Minibinder variants against ketohydroxyglutarate aldolase

The target is ketohydroxyglutarate aldolase from Flavobacterium.

Target sequence: MMRDKKVIYNRIKSEGLLPLFYHDDTEVCIAVTNALFKANVSIIEFTNRGENAIKNLQAIIKERDSSMPELLIGVGTVINADEARLFIELGADFLVSPFFDETVNTAAVKAKIPYLPGCMTPREIHLAVAAGCTTIKLFPGNVLGPAFVEAIRPLFNDIDFIVTGGVETNQENITSWFKSGVSAVGLGSKLITKNIITNKDYNSLTETAISVKTVINQIRDNNY

Starting binder: QRDLTLEEMLELVEEVFGDKERAERWKRIAKMVEEYYVKKYGEEKGVRLASETTKHFMKLERES

Computed backbone of the complex, before any changes:
Amino acid sequence: MMRDKKVIYNRIKSEGLLPLFYHDDTEVCIAVTNALFKANVSIIEFTNRGENAIKNLQAIIKERDSSMPELLIGVGTVINADEARLFIELGADFLVSPFFDETVNTAAVKAKIPYLPGCMTPREIHLAVAAGCTTIKLFPGNVLGPAFVEAIRPLFNDIDFIVTGGVETNQENITSWFKSGVSAVGLGSKLITKNIITNKDYNSLTETAISVKTVINQIRDNNY
Amino acid sequence: QRDLTLEEMLELVEEVFGDKERAERWKRIAKMVEEYYVKKYGEEKGVRLASETTKHFMKLERES
């Protein structure tokens, strides 16, 4: 299902949370997706990080269309135009890359879907913004730190930042990121942990995702 | 009983979907998938992965 770019951008901001994952096992991918949706997560990123990425993307999209029709599914680790075109054709709701790539951006613009490039420096952010990107992924977050966001915020007032990489699920860490001026956090292996997958403890994933959303809502109610 | 080749699966697309437009889209996707896998993993492994992926796509489409 093709959706309006404004809806996708607004969903990221209103959620404040963009979970991301990859797994080789199709059943794990379906289970993680269902667990996040049970937590009222309505937007996720599936990353192109293994030889089963296409197969598993098709499986979670089918599961989405069957039982979770409002769930938005973006594809991450899209690094060139051929990949962008393929994943767009396969039904990606948006594209994410670890770095800004002009050819991915061109494919996304042509297809009228959002592109969320990863950036680590003011120069990269500037280039992405100049190319029309309005939502920027700051990666890797644990190297950059909230102080980085505070420092660059004045240069890019109209840009939404999503910090990803090493973001933790505890209240102190999430609060520090939102205080620095991000619009959302990307949560990967600190949310969707090896232990959850190994033990098939998807109820704990749901519970933690609910807890994170509660913290984000509390931060916003306090007008940070 | 045997696994269909990519060529054989393409010939079945119109029968499976009953819709020329869906069949053409599926054929386009299958070609893009093959190019992706061959570029990334080489001819032998890439063609095998593409065939396996296309086979799963056919199963998912039949079940909808």
């Amino acid at each position: 299902m093709m959706r309006d770019k404004k809806v996708i951008y607004n969903r990221i901001k209103s959620e404040g949370l963009l979970p991301l994952f990859y797994h080789d096992d199709t059943e794990v991918c379906i289970a993680v997706t269902n667990a996040l949706f049970k937590a009222n997560v309505s937007i996720i990123e599936f990353t192109n990080r293994g030889e089963n990425a296409i197969k598993n993307l098709q499986a979670i999209i089918k599961e989405r269309d069957s039982s979770m029709p409002e769930l938005l599914i973006g594809v991450g680790t899209v690094i060139n135009a051929d990949e962008a075109r393929l994943f767009i054709e396969l039904g990606a709701d948006f594209l994410v890359s670890p770095f800004f790539d002009e050819t991915v951006n061109t494919a996304a613009v042509k297809a009228k879907i959002p592109y969320l490039p990863g950036c680590m420096t003011p120069r990269e952010i500037h280039l992405a913004v100049a190319a029309g990107c309005t939502t920027i992924k700051l990666f890797p977050g644990n190297v950059l730190g909230p102080a980085f966001v505070e420092a660059i915020r004045p240069l890019f007032n109209d840009i939404d930042f999503i910090v990803t990489g090493g973001v933790e699920t505890n209240q102190e860490n999430i609060t520090s990121w939102f205080k620095s001026g991000v619009s959302a956090v990307g949560l990967g292996s600190k949310l969707i942990t090896k232990n959850i997958i190994t033990n098939k403890d998807y109820n704990s994933l749901t519970e933690t995702a609910i807890s994170v959303k509660t913290v984000i809502n509390q931060i916003r109610d306090n007008n940070y | 009983q045997r696994d269909l080749t990519l060529e054989e699966m393409l010939e079945l697309v119109e029968e499976v979907f009953g819709d020329k437009e869906r069949a053409e889209r599926w054929k386009r996707i299958a070609k893009m998938v093959e190019e992706y896998y061959v570029k990334k993993y080489g001819e032998e492994k890439g063609v095998r992965l593409a065939s396996e992926t296309t086979k799963h796509f056919m199963k998912l489409e039949r079940e909808s």

All structures and outcomes here are computed predictions, and none is measured in an assay.

1. The mutation H56F replaces a histidine in binder helix 3 that rests against target Lys55. With H56F, the modelled complex seems more tightly bound than the starting one. Phe56 keeps that contact and also reaches target Ala59, so the larger, nonpolar ring probably covers the lysine's hydrocarbon stem and the alanine's methyl group more fully. Although the backbone of binder Leu60 loses a hydrogen bond to target Lys62, this variant becomes the reference, the design on which further mutations are made.

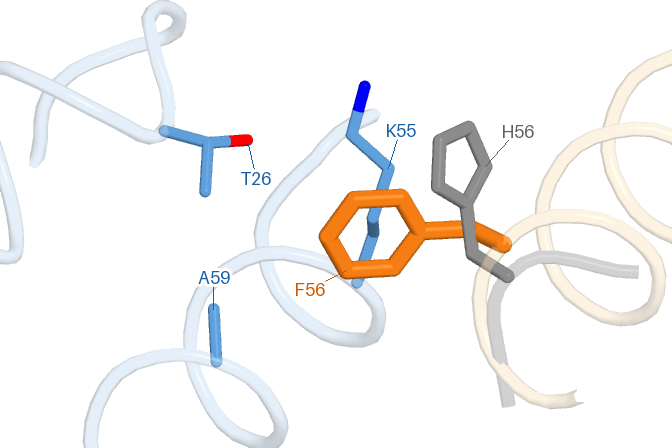
H56F, with the old side chain in gray, the new one in orange, and target Thr26, Lys55 and Ala59 in blue. Here and below, any dashes link polar atoms that lie close in one sampled model; a bond that most other predictions lack is treated as absent in the text.

2. S64W enlarges the binder's terminal serine, which grazes target Lys62. Predicted binding is on a par with the reference, and Ser64 stays. The tryptophan does lie against Lys62, but a contact made from a presumably mobile chain end may be worth little.

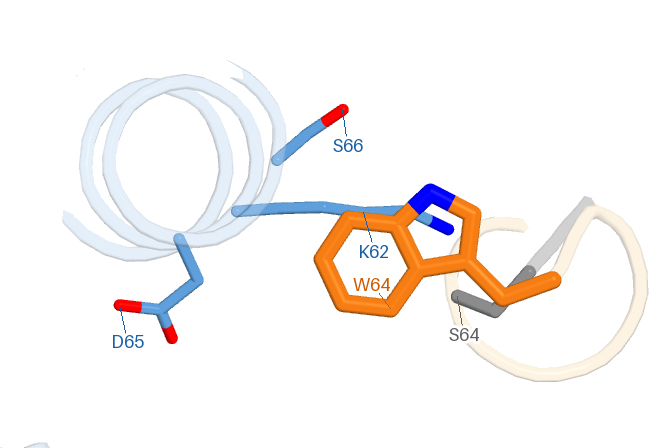
S64W beside target Lys62, Asp65 and Ser66.

3. K40E and E61A come together. Binder Lys40, in helix 2, brushes target Asn48, while Glu61, in helix 3, has no persistent target contact. Predicted affinity shows a large decline from the reference, and both mutations are dropped. The variant cannot be placed reliably on the target. Glu40 might be repelled by nearby target Asp82 and Glu83, but the effects of the two mutations cannot be separated.

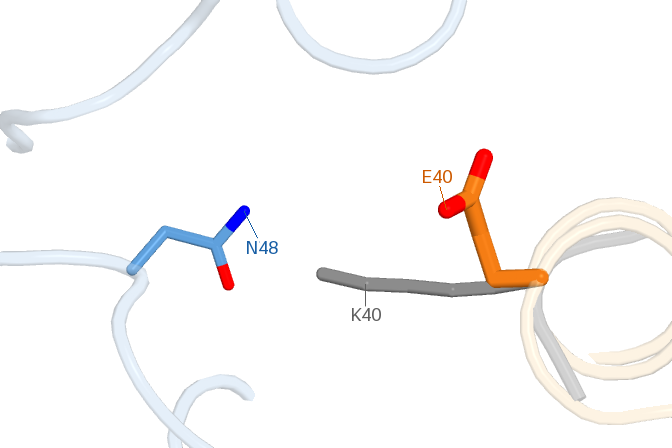
K40E near target Asn48, with the variant laid onto the earlier design's pose.

4. F17V shrinks a binder loop residue that makes no lasting contact with the target. Next to the reference, the variant is predicted to bind better, and it becomes the new reference. Val17 also stays off the target, so the contacts do not explain the gain.

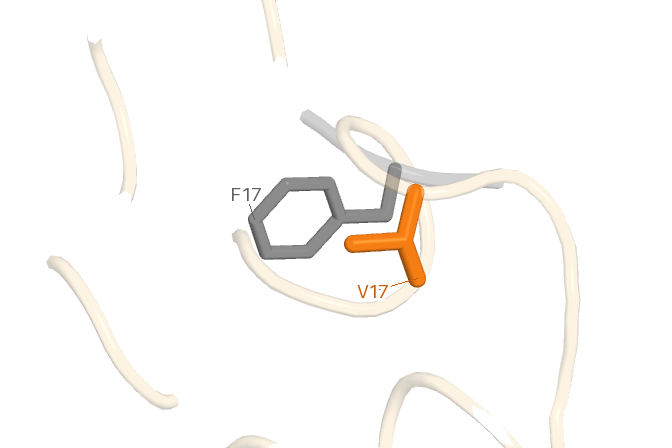
F17V, with no target residue close enough to draw.

5. D3N removes a negative charge from a loop near the binder's amino terminus, outside the interface. The modelled complex seems just as tightly bound, and Asp3 stays. Asn3 finds no target partner either, which fits the unchanged outcome.

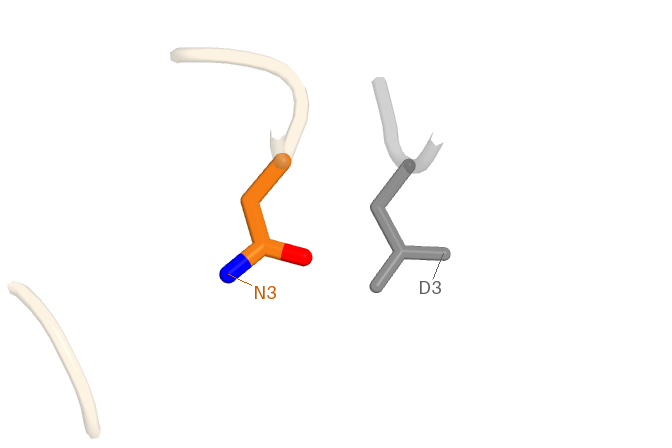
D3N, with no target residue within drawing range.

6. F56N puts a small polar amide in place of the binder ring that covers target Lys55 and Ala59. The computed result is a loss of binding relative to the reference, so Phe56 remains. Asn56 touches only Lys55, and among several shifts elsewhere, binder Arg25 gains a salt bridge to target Glu89 while binder Lys39 loses one to target Asp82. Uncovering Ala59 is a plausible cause of the loss.

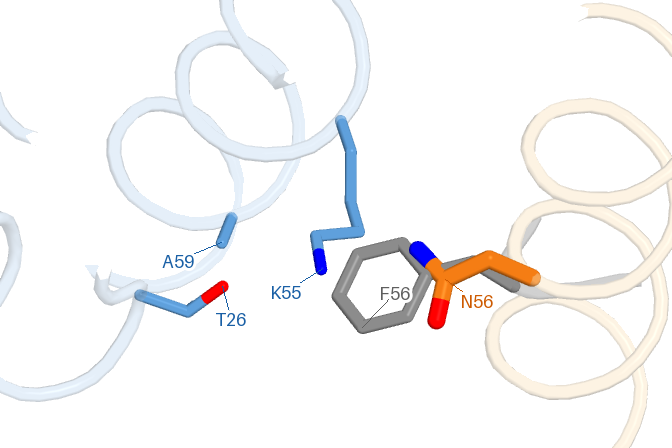
F56N beside target Thr26, Lys55 and Ala59.

7. A23R and K55R place arginines in binder helices 2 and 3, at positions without steady target contacts. Expected affinity improves over the reference, and both are carried forward. Neither arginine engages the target, although binder Ile29 gains contact with target Leu90 and binder Thr53 parts from target Ile54. The effect may be indirect, and neither mutation can be credited alone.

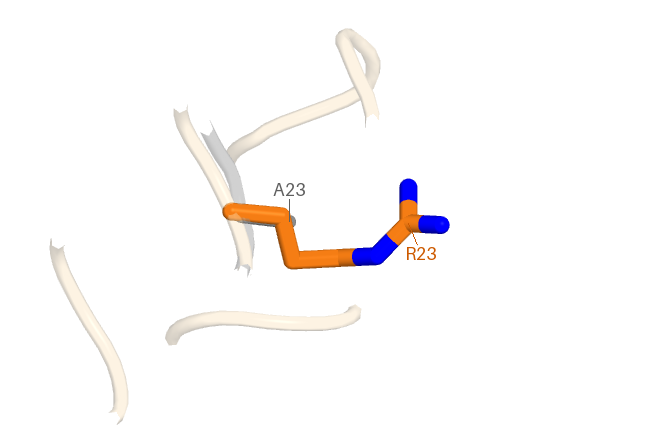
A23R, with no target residue near enough to show.

8. Y37V removes a tyrosine in binder helix 2 that hydrogen-bonds to the backbone of target Glu51 and leans on target Ile54. The variant is predicted to bind as well as the reference, which keeps Tyr37. Val37 only skims Ile54, but binder Tyr36 gains a hydrogen bond to target Glu83, which may compensate.

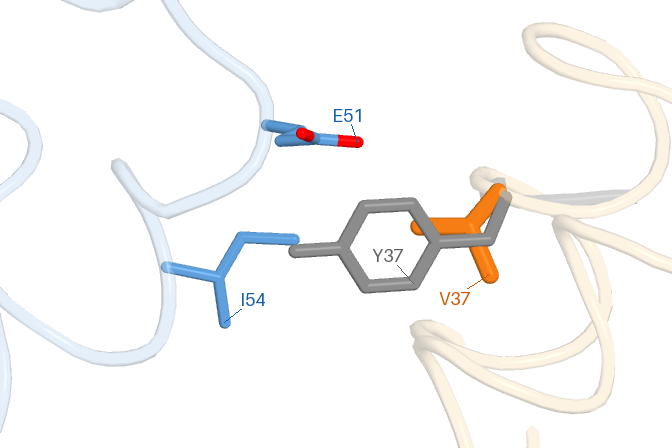
Y37V beside target Glu51 and Ile54.

9. Y36L changes the neighboring binder tyrosine, which hydrogen-bonds to target Asn48 and lies against target Ile54, Glu83 and Leu86. With Y36L, the predicted complex seems about as tight, and the reference stands. Leu36 retains the contacts with Glu83 and Leu86, and binder Val33 now also meets Leu86. Nonpolar packing apparently suffices here without the hydrogen bond.

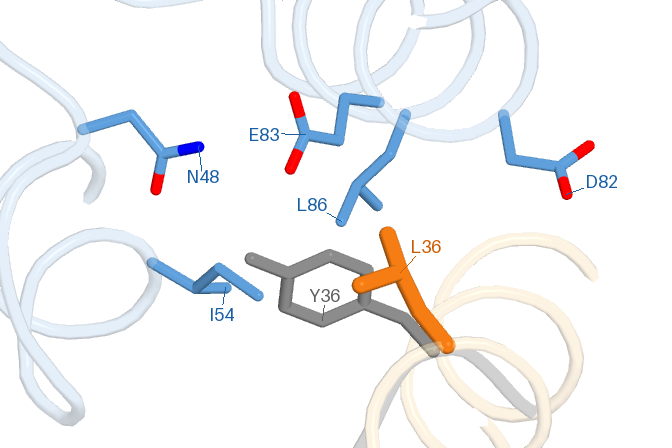
Y36L among target Asn48, Ile54, Asp82, Glu83 and Leu86.

10. F56Y and E63Q both alter binder helix 3, where Phe56 covers target Lys55 and Ala59 and Glu63 lightly touches target Lys62. Computed binding is level with the reference, and neither is kept. Both new residues preserve those contacts, while binder Thr53 meets target Lys55 and the backbone of binder Leu60 regains its hydrogen bond to Lys62. The aromatic ring shared by tyrosine and phenylalanine seems to be what position 56 needs.

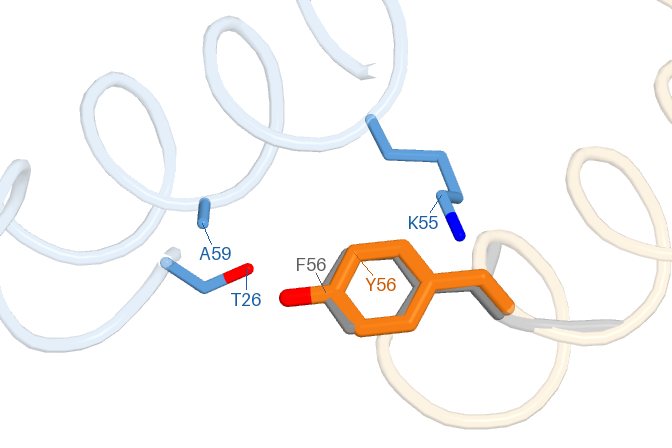
F56Y beside target Thr26, Lys55 and Ala59.

11. R25F and Y36V both alter binder helix 2. Arg25 hydrogen-bonds to the backbone of target Glu89, and Tyr36 contacts target Asn48, Ile54, Glu83 and Leu86. Predicted affinity shows no real departure from the reference, which is retained. Phe25 rests on Glu89, Val36 meets target Asp82 and Leu86, and binder Lys40 forms a salt bridge with target Glu83. New contacts like these may offset the lost hydrogen bonds.

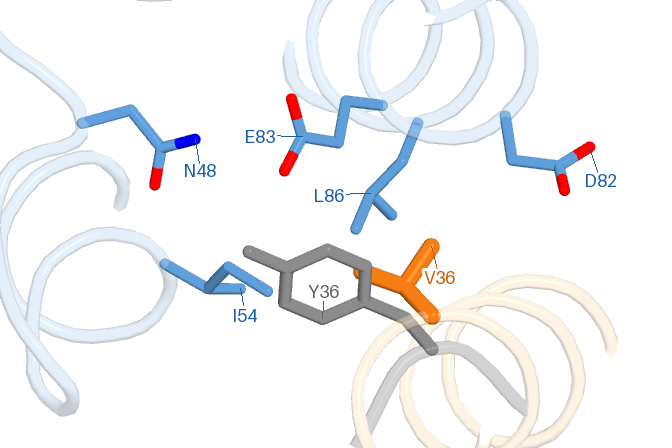
Y36V among target Asn48, Ile54, Asp82, Glu83 and Leu86.

12. F57L replaces a ring in binder helix 3 that spans target Ile54, Gln58 and Leu90. Next to the reference, the variant is expected to bind equally well, and Phe57 stays. Leu57 reaches only Gln58, but binder Thr53 now lies against target Ile54 and Lys55, perhaps making up the difference.

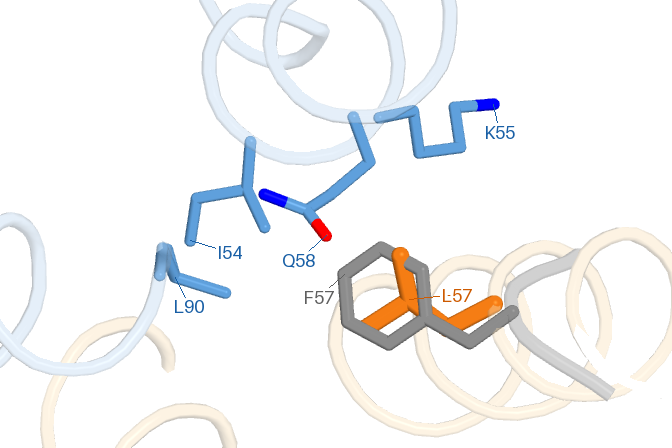
F57L among target Ile54, Lys55, Gln58 and Leu90.

13. F56I substitutes a branched aliphatic side chain for the binder ring over target Lys55 and Ala59. The modelled complex seems more loosely bound, and the mutation is set aside. Ile56 holds Lys55 but misses Ala59, suggesting that nonpolar character is not enough without the ring's reach.

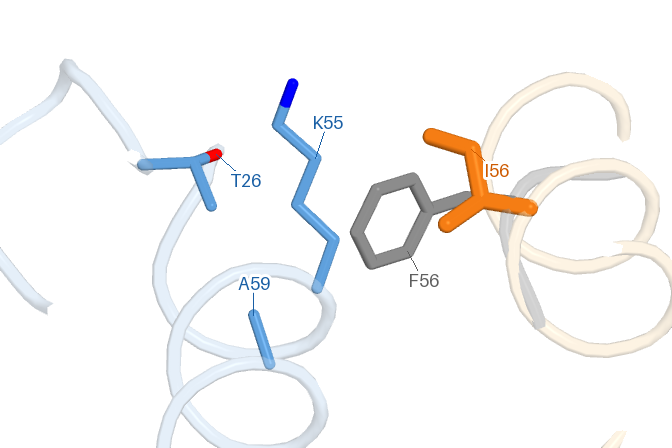
F56I beside target Thr26, Lys55 and Ala59.

14. F56L puts leucine, which branches farther from the backbone, at the same binder position facing target Lys55 and Ala59. The prediction is a loss of binding relative to the reference, so Phe56 remains. Leu56 also touches only Lys55. Elsewhere, binder Leu60 loses contact with target Gln58, and binder Glu35 approaches the like-charged target Asp82. Since leucine suits helices well, the missing ring is a likelier cause than a weakened helix.

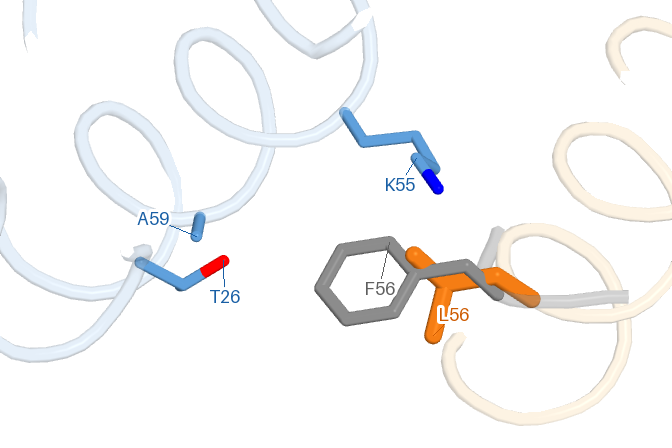
F56L beside target Thr26, Lys55 and Ala59.

15. Y41E is paired with F57L. Binder Tyr41, in helix 2, rests on target Glu51, and Phe57 meets target Ile54, Gln58 and Leu90. Computed affinity is essentially that of the reference, and neither mutation is adopted. Glu41 has no stable target contact, while binder Leu57 and Thr53 behave as in round 12. Comparison with that round suggests that the Tyr41 contact contributes little.

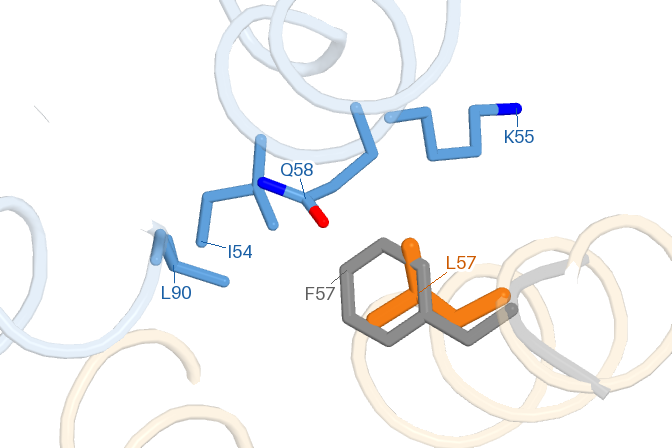
F57L in the double variant, with target Ile54, Lys55, Gln58 and Leu90.

16. Y37W exchanges one aromatic for another where binder Tyr37 bonds to the backbone of target Glu51 and touches target Ile54. The variant is predicted to bind worse than the reference and is dropped. Trp37 contacts both residues but lacks the hydrogen bond, and among other shifts, binder Val33 loses contact with Ile54. Valine gives up the same bond without penalty, so the bulk of the indole is the likelier problem.

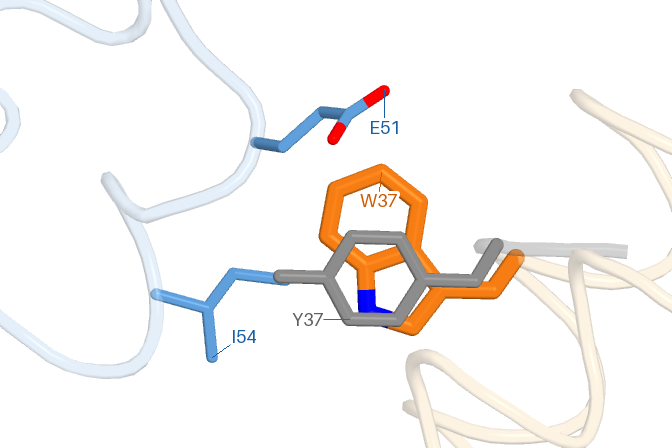
Y37W beside target Glu51 and Ile54.

17. S64Q lengthens the binder's terminal serine, which just reaches target Lys62. With S64Q, the modelled complex seems just as tightly bound, and the reference stands. Gln64 makes the same glancing contact, consistent with a chain end that matters little.

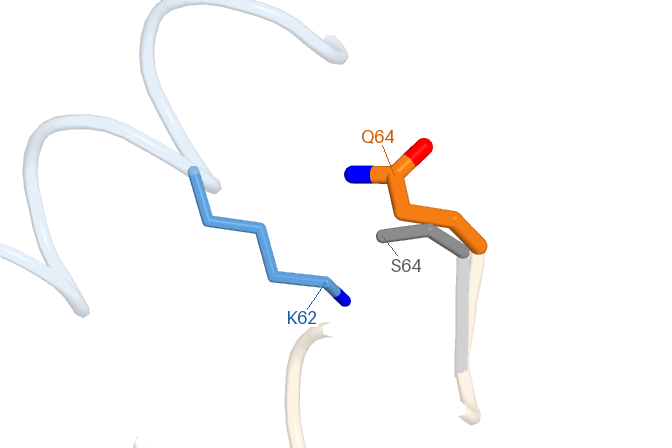
S64Q beside target Lys62.

The best design is the reference from round 7, carrying F17V, A23R, K55R and H56F. It is predicted to bind far better than the starting binder, and its interface is modelled with confidence.

Final binder: QRDLTLEEMLELVEEVVGDKERRERWKRIAKMVEEYYVKKYGEEKGVRLASETTRFFMKLERES

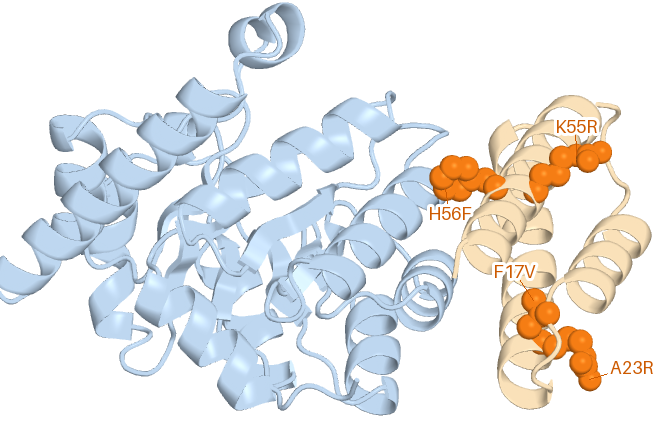
The final complex, with the target in pale blue, the binder in pale orange and the side chains that differ from the start as orange spheres.

The predictions favor a binder that lays two helices across target Ile54, Leu86 and Leu90, covering them with the nonpolar and aromatic side chains of Ile29, Met32, Val33, Tyr36, Tyr37 and Phe57. Around this patch, binder Arg28, Lys39 and Lys45 form salt bridges with target Glu89, Asp82 and Glu51, respectively, although no round tests these pairs directly.

The clearest preference is for an aromatic ring at binder position 56, phenylalanine or apparently tyrosine, that spans target Lys55 and Ala59. Binder positions 36, 37 and 57 each tolerate a smaller nonpolar residue, and positions 3 and 64 are indifferent to the changes tried. Binder Val17 and the Arg23 and Arg55 pair are favored without direct contacts to explain why. The predictions disfavor histidine, asparagine, isoleucine or leucine at position 56, tryptophan at position 37 and, most strongly, K40E combined with E61A.